Researcher: This site mixes oily side chains with charged ones, so a binder has to cover the former without stranding the latter away from water. The target is the Cas2-like domain-containing protein of the PaaX-like transcriptional repressor type, from the Parcubacteria group.

Its sequence: MSKVRFVLEALGAVGFATLDSFFPRKYTRARSARILFGLDAAPRISRHDFSSVLWRLKREGLVARTTREGNAGWSITSKGEKTMKCFRPVIFVPPSDGIMRLVIFDIPEKERKKRRALRAELISFNFSQLQKSVWAGENPLPEDFLSFLDELNLKNKVHIFSVRKHGTLQK

The starting minibinder, 80 residues long: MSQIEKIVRFLLIAARFNRNVEGIELTERDLYEYLKELMGRSFSKREIEEIMRLLYRRAPSFFRMRRDRRGNIILVVRKR

Here is the predicted structure of the unmutated complex.
Amino acid sequence: MSKVRFVLEALGAVGFATLDSFFPRKYTRARSARILFGLDAAPRISRHDFSSVLWRLKREGLVARTTREGNAGWSITSKGEKTMKCFRPVIFVPPSDGIMRLVIFDIPEKERKKRRALRAELISFNFSQLQKSVWAGENPLPEDFLSFLDELNLKNKVHIFSVRKHGTLQK
Amino acid sequence: MSQIEKIVRFLLIAARFNRNVEGIELTERDLYEYLKELMGRSFSKREIEEIMRLLYRRAPSFFRMRRDRRGNIILVVRKR
Repeated sequence: MSKVRFVLEALGAVGFATLDSFFPRKYTRARSARILFGLDAAPRISRHDFSSVLWRLKREGLVARTTREGNAGWSITSKGEKTMKCFRPVIFVPPSDGIMRLVIFDIPEKERKKRRALRAELISFNFSQLQKSVWAGENPLPEDFLSFLDELNLKNKVHIFSVRKHGTLQK
Repeated sequence: MSQIEKIVRFLLIAARFNRNVEGIELTERDLYEYLKELMGRSFSKREIEEIMRLLYRRAPSFFRMRRDRRGNIILVVRKR
């Protein structure tokens, strides 16, 4: 499961949350639930990484900062909910190998449902939008991703490159 | 998708990535307290029971179900 998809799914489940709701300081007697489901008991994603992903999702319009009862927090947007509906069943995502990849696409506006599905799939492989129609990630894209493109008739509209030198790219 | 469906989906995602969870016993009270803190709202007994049943129904190879003396659901994480 990609960190980006995981954060979007978490916020989608709760609707509105502060960062402290996911990383509470006060423990209940719910120790078994915290071991099983907790984010702070399993070091898969830190509070800092979770927050960083929230800001990325905000830049993409999938979540928004909101205030409830004086507490600054996060809410999923309508666009975020639509993106969640495009997520395919959880599949194996190859672990990061540290090789930066770019995915570049040119999908006409009339095929915006395909574009939304492609963005959801890229999110599932832990890719983030670098700029309009250009996405970057450090996870290999398996043949399942190529099959997905073929099913949508997008193979000639989506280009995938491995980056030899990062230049101005940020990790 | 209903709120309960979204919660179950999230909990299954979280559980699949946590390590050293074999044999952990999840009670209805554990789940209630965790979700109350996570979401800032109370859940009814029926809502908690539904979430527990859906967790088992959607991951029967991961959870084993049993009941305590009072009939409350307990989910036990299976040994690998």

Modeller: Every structure and every effect on binding here is a model's prediction, with no assay behind it. Each variant mutates the working design, the best binder so far, and is compared with it.

Researcher: Would F17M, D30E and R57E hurt how this binder sticks?

Modeller: No, the prediction shows no real effect, so the starting design stays. In helix 1, Met17 keeps the contact with target Met1 and adds target Phe6. In helix 2, Asp30 only grazes the target, while the longer Glu30 reaches its Ala30 and hydrogen-bonds to its Ser32. Position 57 makes no lasting contact either way.

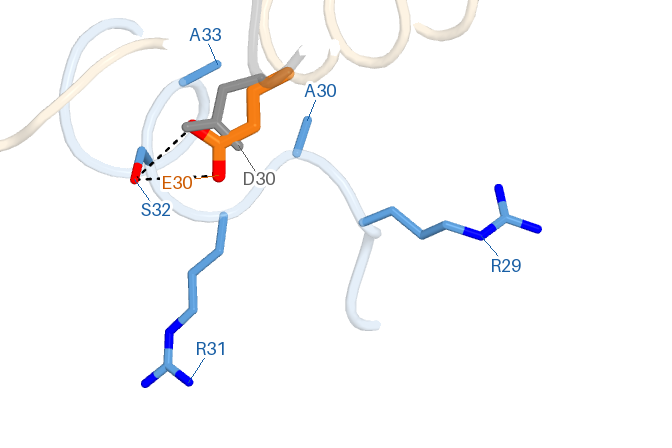
D30E, with the old side chain gray, the new one orange, and target residues Arg29 to Ala33 blue. Each close-up shows one of several predicted models, with close polar atoms joined by dashes; the discussion ignores those that don't recur across predictions.

Researcher: Say what R9A with L38D does to the interaction.

Modeller: It is predicted to loosen it drastically. Arg9 in helix 1 forms a salt bridge with target Glu9, and Leu38 in helix 2 rests against target Val14 and Phe22. The variant cannot be placed reliably, but removing an ion pair and putting a carboxylate against hydrophobic residues could both be costly.

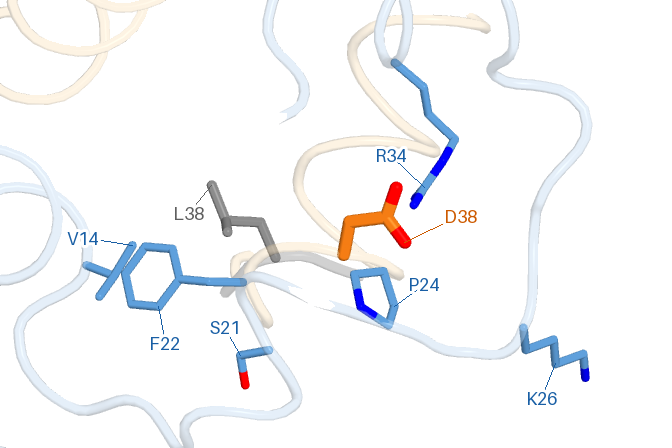
L38D overlaid on the earlier design's pose, near target Val14, Ser21 and Phe22.

Researcher: Would the D30E and Y34F variant bind less well?

Modeller: No, it is expected to bind better, and it becomes the working design. Glu30 hydrogen-bonds to the backbone of target Ser32 and Ala33, which Asp30 only skims. Also in helix 2, Phe34 gives up tyrosine's hydrogen bond to the target Phe37 backbone, but stays against target Ala33, Arg34 and Phe37 and adds Leu39. That largely nonpolar patch may suit a plain ring, though neither mutation is tested alone.

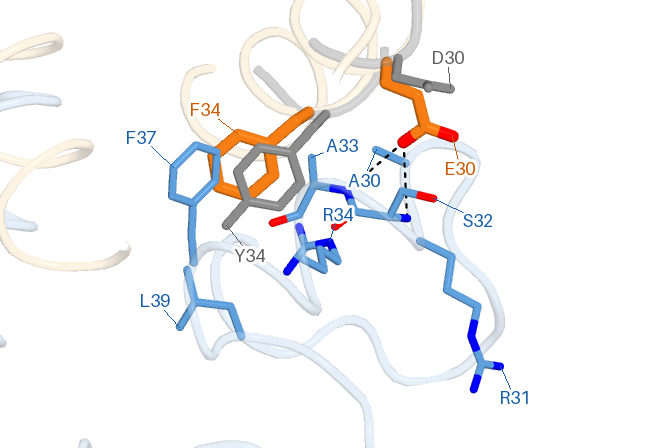
Y34F and D30E with target Ser32, Ala33, Arg34, Phe37 and Leu39.

Researcher: Is the L26A and L38A variant going to bind worse?

Modeller: Yes, far worse in the model. Leu26 in strand 1 covers target Ala33, Leu36 and Phe37, whereas alanine hardly reaches Leu36. Ala38 loses target Val14 and Phe22, and Glu30's hydrogen bonds to the target backbone go too. The methyl groups probably leave two hydrophobic patches underfilled.

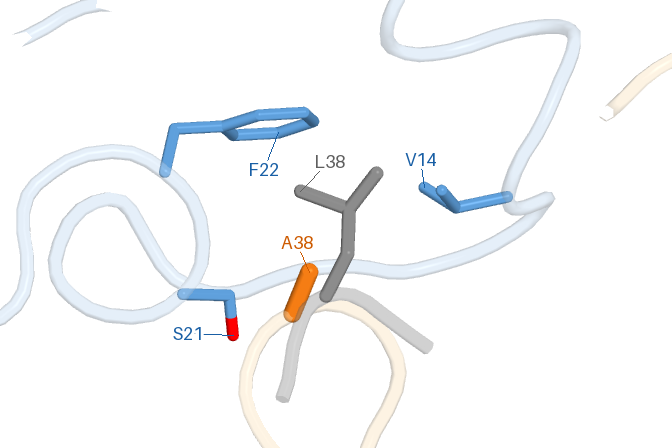
L38A beside target Val14, Ser21 and Phe22.

Researcher: Before I put E33R, E37Y and L38A on the order sheet, do they hurt binding?

Modeller: Yes, predicted binding suffers badly. All three lie in helix 2. Glu37 hydrogen-bonds to target Thr28 and the Arg29 backbone and pairs with target Arg34, and tyrosine keeps none of these bonds. Arg33 gains a backbone hydrogen bond to target Arg29 but brings like charges together. Ala38 again loses leucine's packing, so there are several plausible causes.

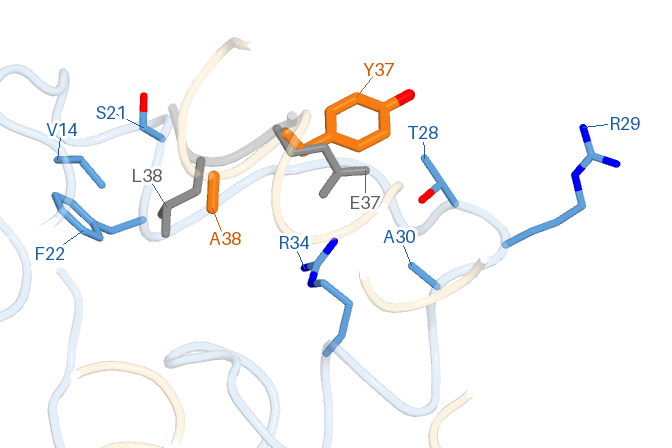
E37Y and L38A with target Val14, Phe22, Thr28, Arg29 and Arg34.

Researcher: Would F10I with L38V weaken the binder's hold?

Modeller: Yes, it is predicted to hurt severely, leaving no dependable pose. In the working design, Phe10 in helix 1 spans target Phe6, Glu9, Ala10 and Ala13, while Leu38 meets target Val14 and Phe22. Both replacements are hydrophobic but smaller and branched near the backbone, which suggests that size or shape matters at one or both positions.

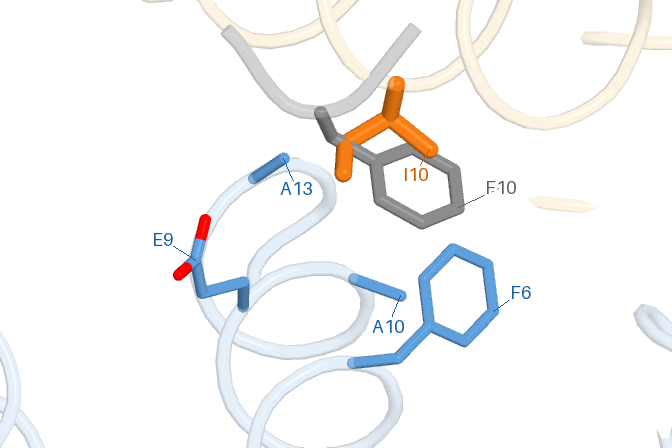
F10I among target Phe6, Glu9, Ala10 and Ala13.

Researcher: What do F10D and E30D do to the interaction?

Modeller: They loosen the modelled interaction greatly, and the binder's placement becomes uncertain. Asp10 would replace a well-packed ring with a negative charge near target Glu9. Asp30 presumably falls short of the target backbone that Glu30 reaches.

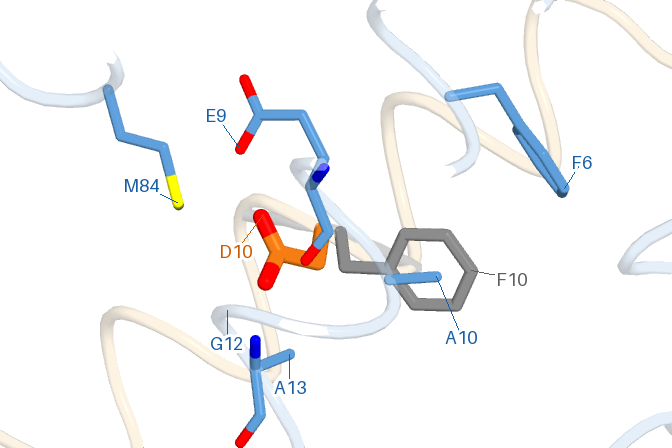
F10D overlaid on the earlier design's pose, near target Phe6, Glu9, Ala10 and Ala13.

Researcher: Would K6R with I24L bind less well than the working design?

Modeller: No, about as well by prediction, and neither is kept. In helix 1, Arg6 trades lysine's contact with target Ala13 for a salt bridge to target Glu81 and a hydrogen bond to the Gly12 backbone. In strand 1, Leu24 retains target Ile35 and Leu36 and adds Ser32. Both swaps preserve the side chain's character, which may explain the tolerance.

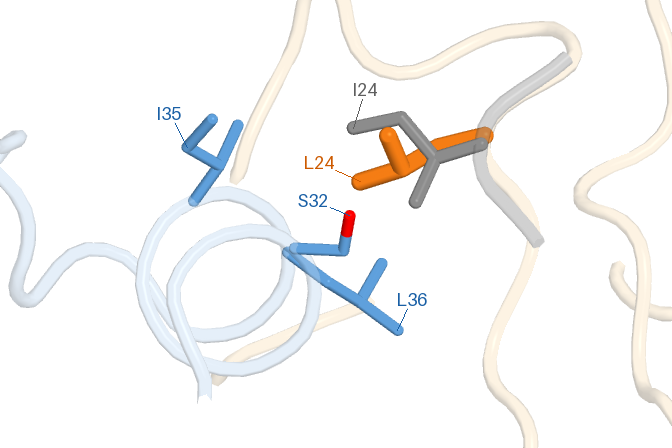
I24L beside target Ser32, Ile35 and Leu36.

Researcher: Is R9V with I24Y going to bind worse?

Modeller: Yes, it is computed to be worse. Val9 cannot form arginine's salt bridge with target Glu9. Tyr24 keeps target Ile35 but loses Leu36, perhaps because its ring fits less neatly than an aliphatic side chain.

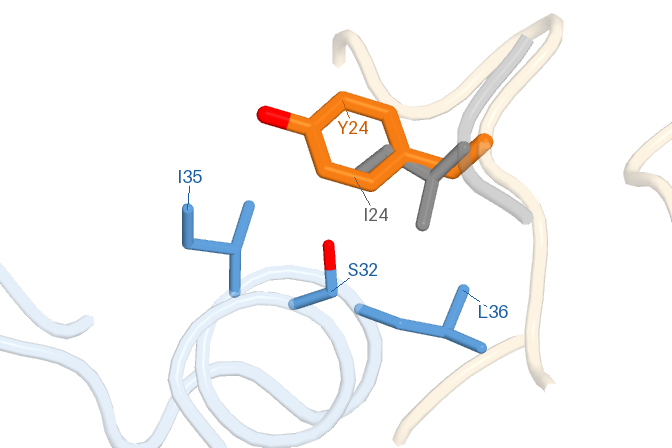
I24Y beside target Ser32, Ile35 and Leu36.

Researcher: Before I order I13V with A15G, does the pair hurt binding?

Modeller: Yes, binding is expected to suffer. Each mutation removes one carbon from helix 1. Val13 keeps target Met1 and Val90 but loses Glu9, and Gly15 only brushes target Leu36 and Phe37, where alanine's methyl sits. Glycine may also destabilize the helix.

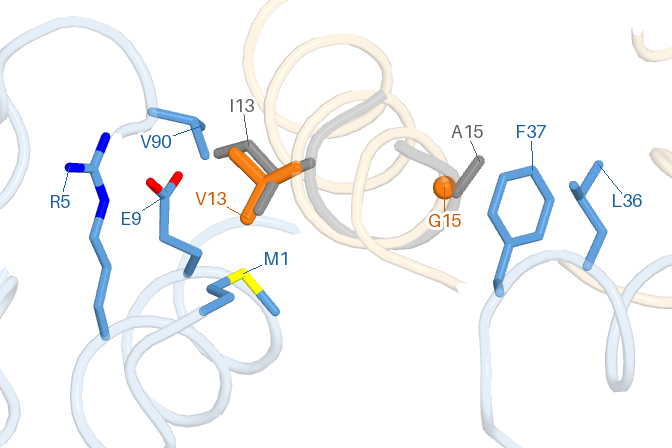
I13V and A15G with target Met1, Glu9, Leu36, Phe37 and Val90.

Researcher: Would R16A and P60R hurt how the binder sticks?

Modeller: No, they are predicted to help, and both join the working design. Neither original residue holds a steady target contact. Ala16 in helix 1 now lies against target Phe92, as does binder Leu12. In a binder loop, Arg60 meets target Glu143, hydrogen-bonds to target Ser147 and uses its backbone to bond with target Asp144. A positive side chain plausibly suits that acidic patch, but either mutation could supply the gain.

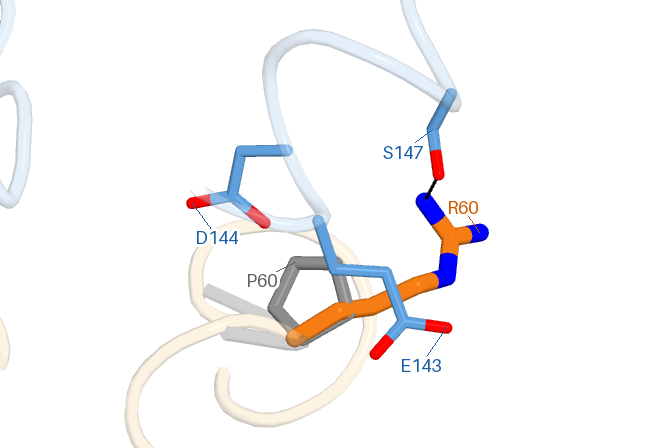
P60R with target Glu143, Asp144 and Ser147, the old binder overlaid on the new pose.

Researcher: Say what L11I, A15K and L38Y do to the interaction.

Modeller: They loosen it sharply in the prediction, with no trustworthy pose to inspect. In the working design, Leu11 and Ala15 of helix 1 both touch target Phe37, and Ala15 also meets target Phe92. Lysine would bring bulk and charge there, isoleucine changes the branching, and Tyr38 may fit poorly against target Val14 and Phe22.

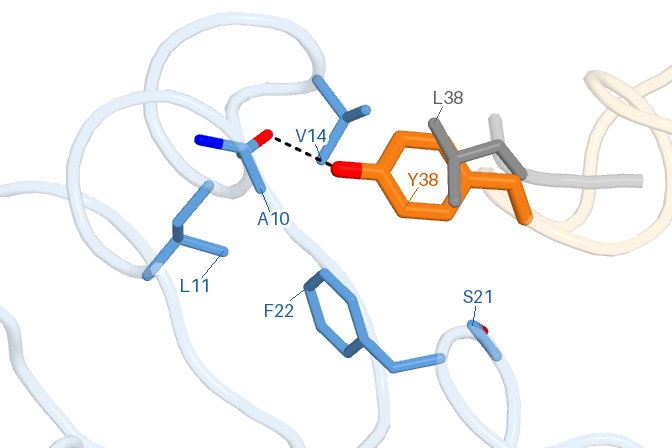
L38Y near target Ala10, Leu11, Val14, Ser21 and Phe22.

Researcher: Would the E25D and L26Y variant bind less well?

Modeller: Yes, far less well, according to the model. In strand 1, Asp25 loses a marginal contact with target Ser32, and Tyr26 keeps target Leu36 and Phe37 but loses Ala33. Farther off, binder Lys6 parts from target Glu81 and binder Leu12 from target Phe92. The larger ring may shift the binder, though the local contacts hardly explain so large a drop.

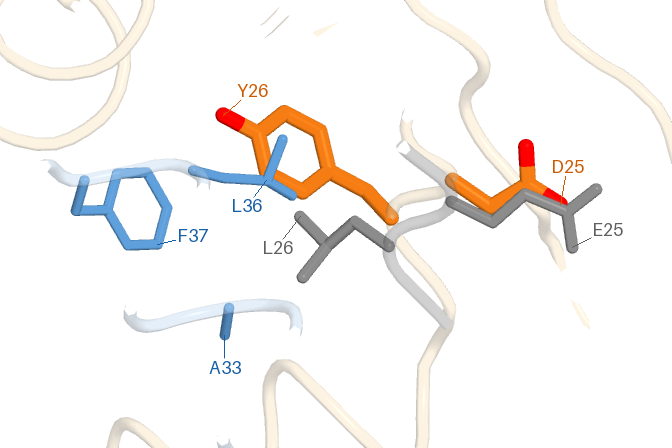
L26Y and E25D with target Ala33, Leu36 and Phe37.

Researcher: Is K6Y with A59Q going to bind worse?

Modeller: Yes, predicted binding is worse. Tyr6 touches target Ala13 and Met84 but lacks lysine's salt bridge to target Glu81. Loop residue Ala59 sits against target Phe92, whereas Gln59 finds no stable partner, and binder Leu12 and Ala16 lose that ring too. Either loss could matter.

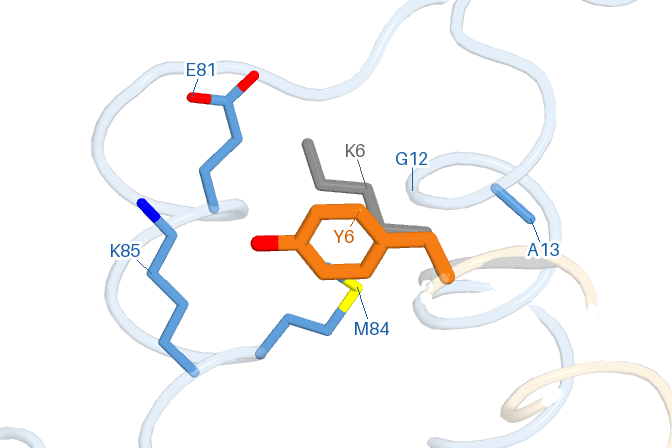
K6Y near target Gly12, Ala13, Glu81 and Met84.

Researcher: Before L11W and N18V go on the order sheet, do they hurt binding?

Modeller: Yes, modelled binding suffers. In the loop after helix 1, Asn18 hydrogen-bonds to the backbone of target Ile35 and Leu36, which valine's side chain cannot do. Trp11 keeps target Phe37 and adds packing and a backbone hydrogen bond at target Leu36, apparently too little to compensate. Binder Lys6 also loses its salt bridge.

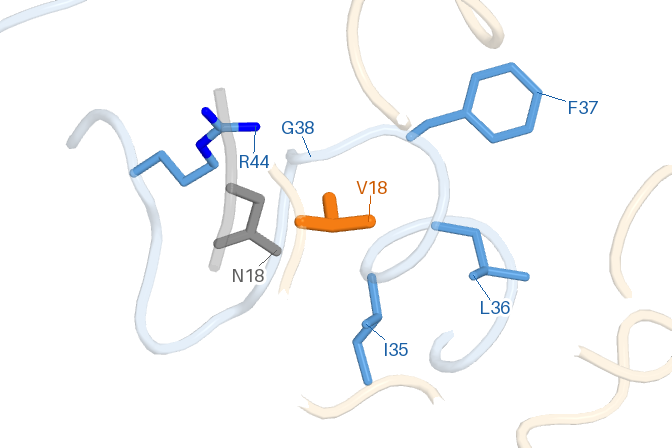
N18V beside target Ile35, Leu36, Gly38 and Arg44.

Researcher: Would I13T, V21T and N72D hurt the binder's grip?

Modeller: No, they are expected to help, and all three are carried forward. Thr13 gives up isoleucine's contact with target Val90 but keeps Met1, Arg5 and Glu9, and adds a hydrogen bond to that glutamate. Loop residue Thr21 touches target Leu36 as valine does, and position 72 in strand 3 has no steady contact either way. Binder Leu38 loses target Val14. The new hydrogen bond is a plausible source of the gain, but no variant isolates it.

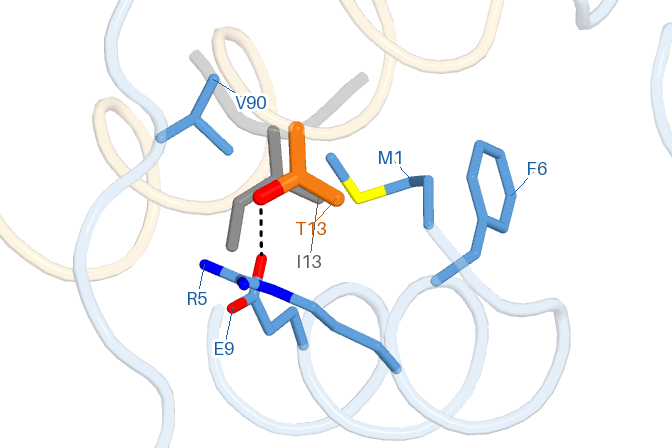
I13T among target Met1, Arg5, Phe6, Glu9 and Val90.

Researcher: What do A14L, L26I and F34Q do to the interaction?

Modeller: They are predicted to loosen it severely, and no reliable pose emerges. Ala14 in helix 1, Leu26 and Phe34 all contact target Phe37 in the working design. Leu14 may crowd that ring, Ile26 may fit it differently, and Gln34 replaces an aromatic partner with a polar amide.

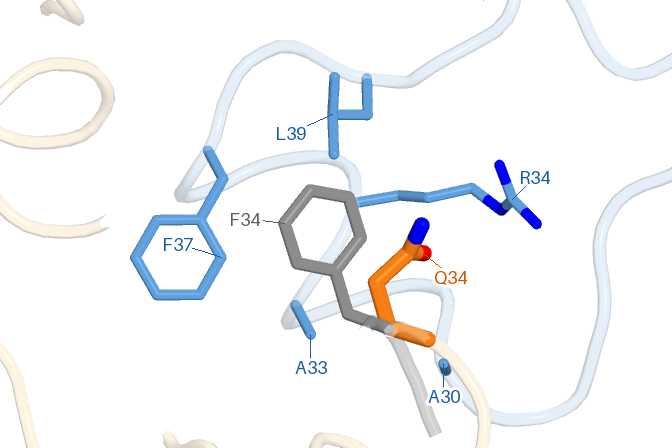
F34Q with target Ala33, Arg34, Phe37 and Leu39.

Researcher: Which design is best overall?

Modeller: The one carrying I13T, R16A, V21T, D30E, Y34F, P60R and N72D. It is predicted to bind far better than the start, with a confidently modelled interface.

Its sequence: MSQIEKIVRFLLTAAAFNRNTEGIELTERELYEFLKELMGRSFSKREIEEIMRLLYRRARSFFRMRRDRRGDIILVVRKR

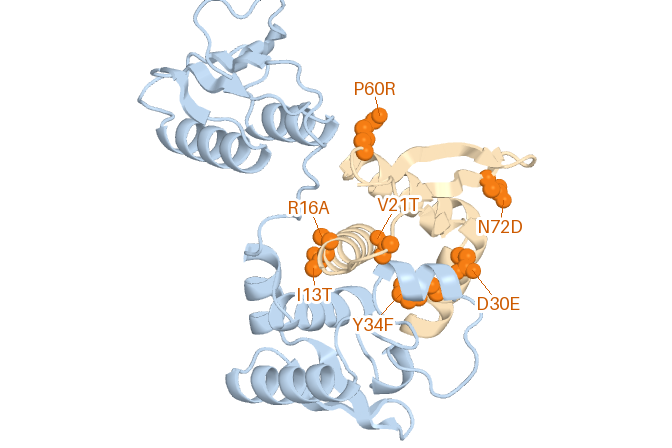
The final complex, with the target pale blue, the binder pale orange, and side chains that differ from the start as orange spheres.

Researcher: So what does this target want from a binder?

Modeller: The predictions favor a closely fitted hydrophobic center, though mutations come in groups, so each position's role is inferred. Binder Leu11, Leu26 and Phe34 surround target Phe37, with small alanines at 14 and 15. Binder Phe10 lies along the target helix from Phe6 to Ala13, and binder Leu38 meets target Phe22. Every variant that replaces Phe10, Leu26 or Leu38 is predicted to bind far worse.

Around that center, they favor matched polar groups. Binder Lys6, Arg9 and Arg60 face target glutamates, Thr13 bonds to target Glu9, Glu37 pairs with target Arg34, and Asn18 and Glu30 bond to the target backbone. Alanines at binder positions 16 and 59 suit target Phe92, while conservative swaps at 6 and 24 appear tolerated. The predictions argue against shrinking, crowding or charging the hydrophobic center, and against trading the surrounding salt bridges and hydrogen bonds for hydrophobic side chains.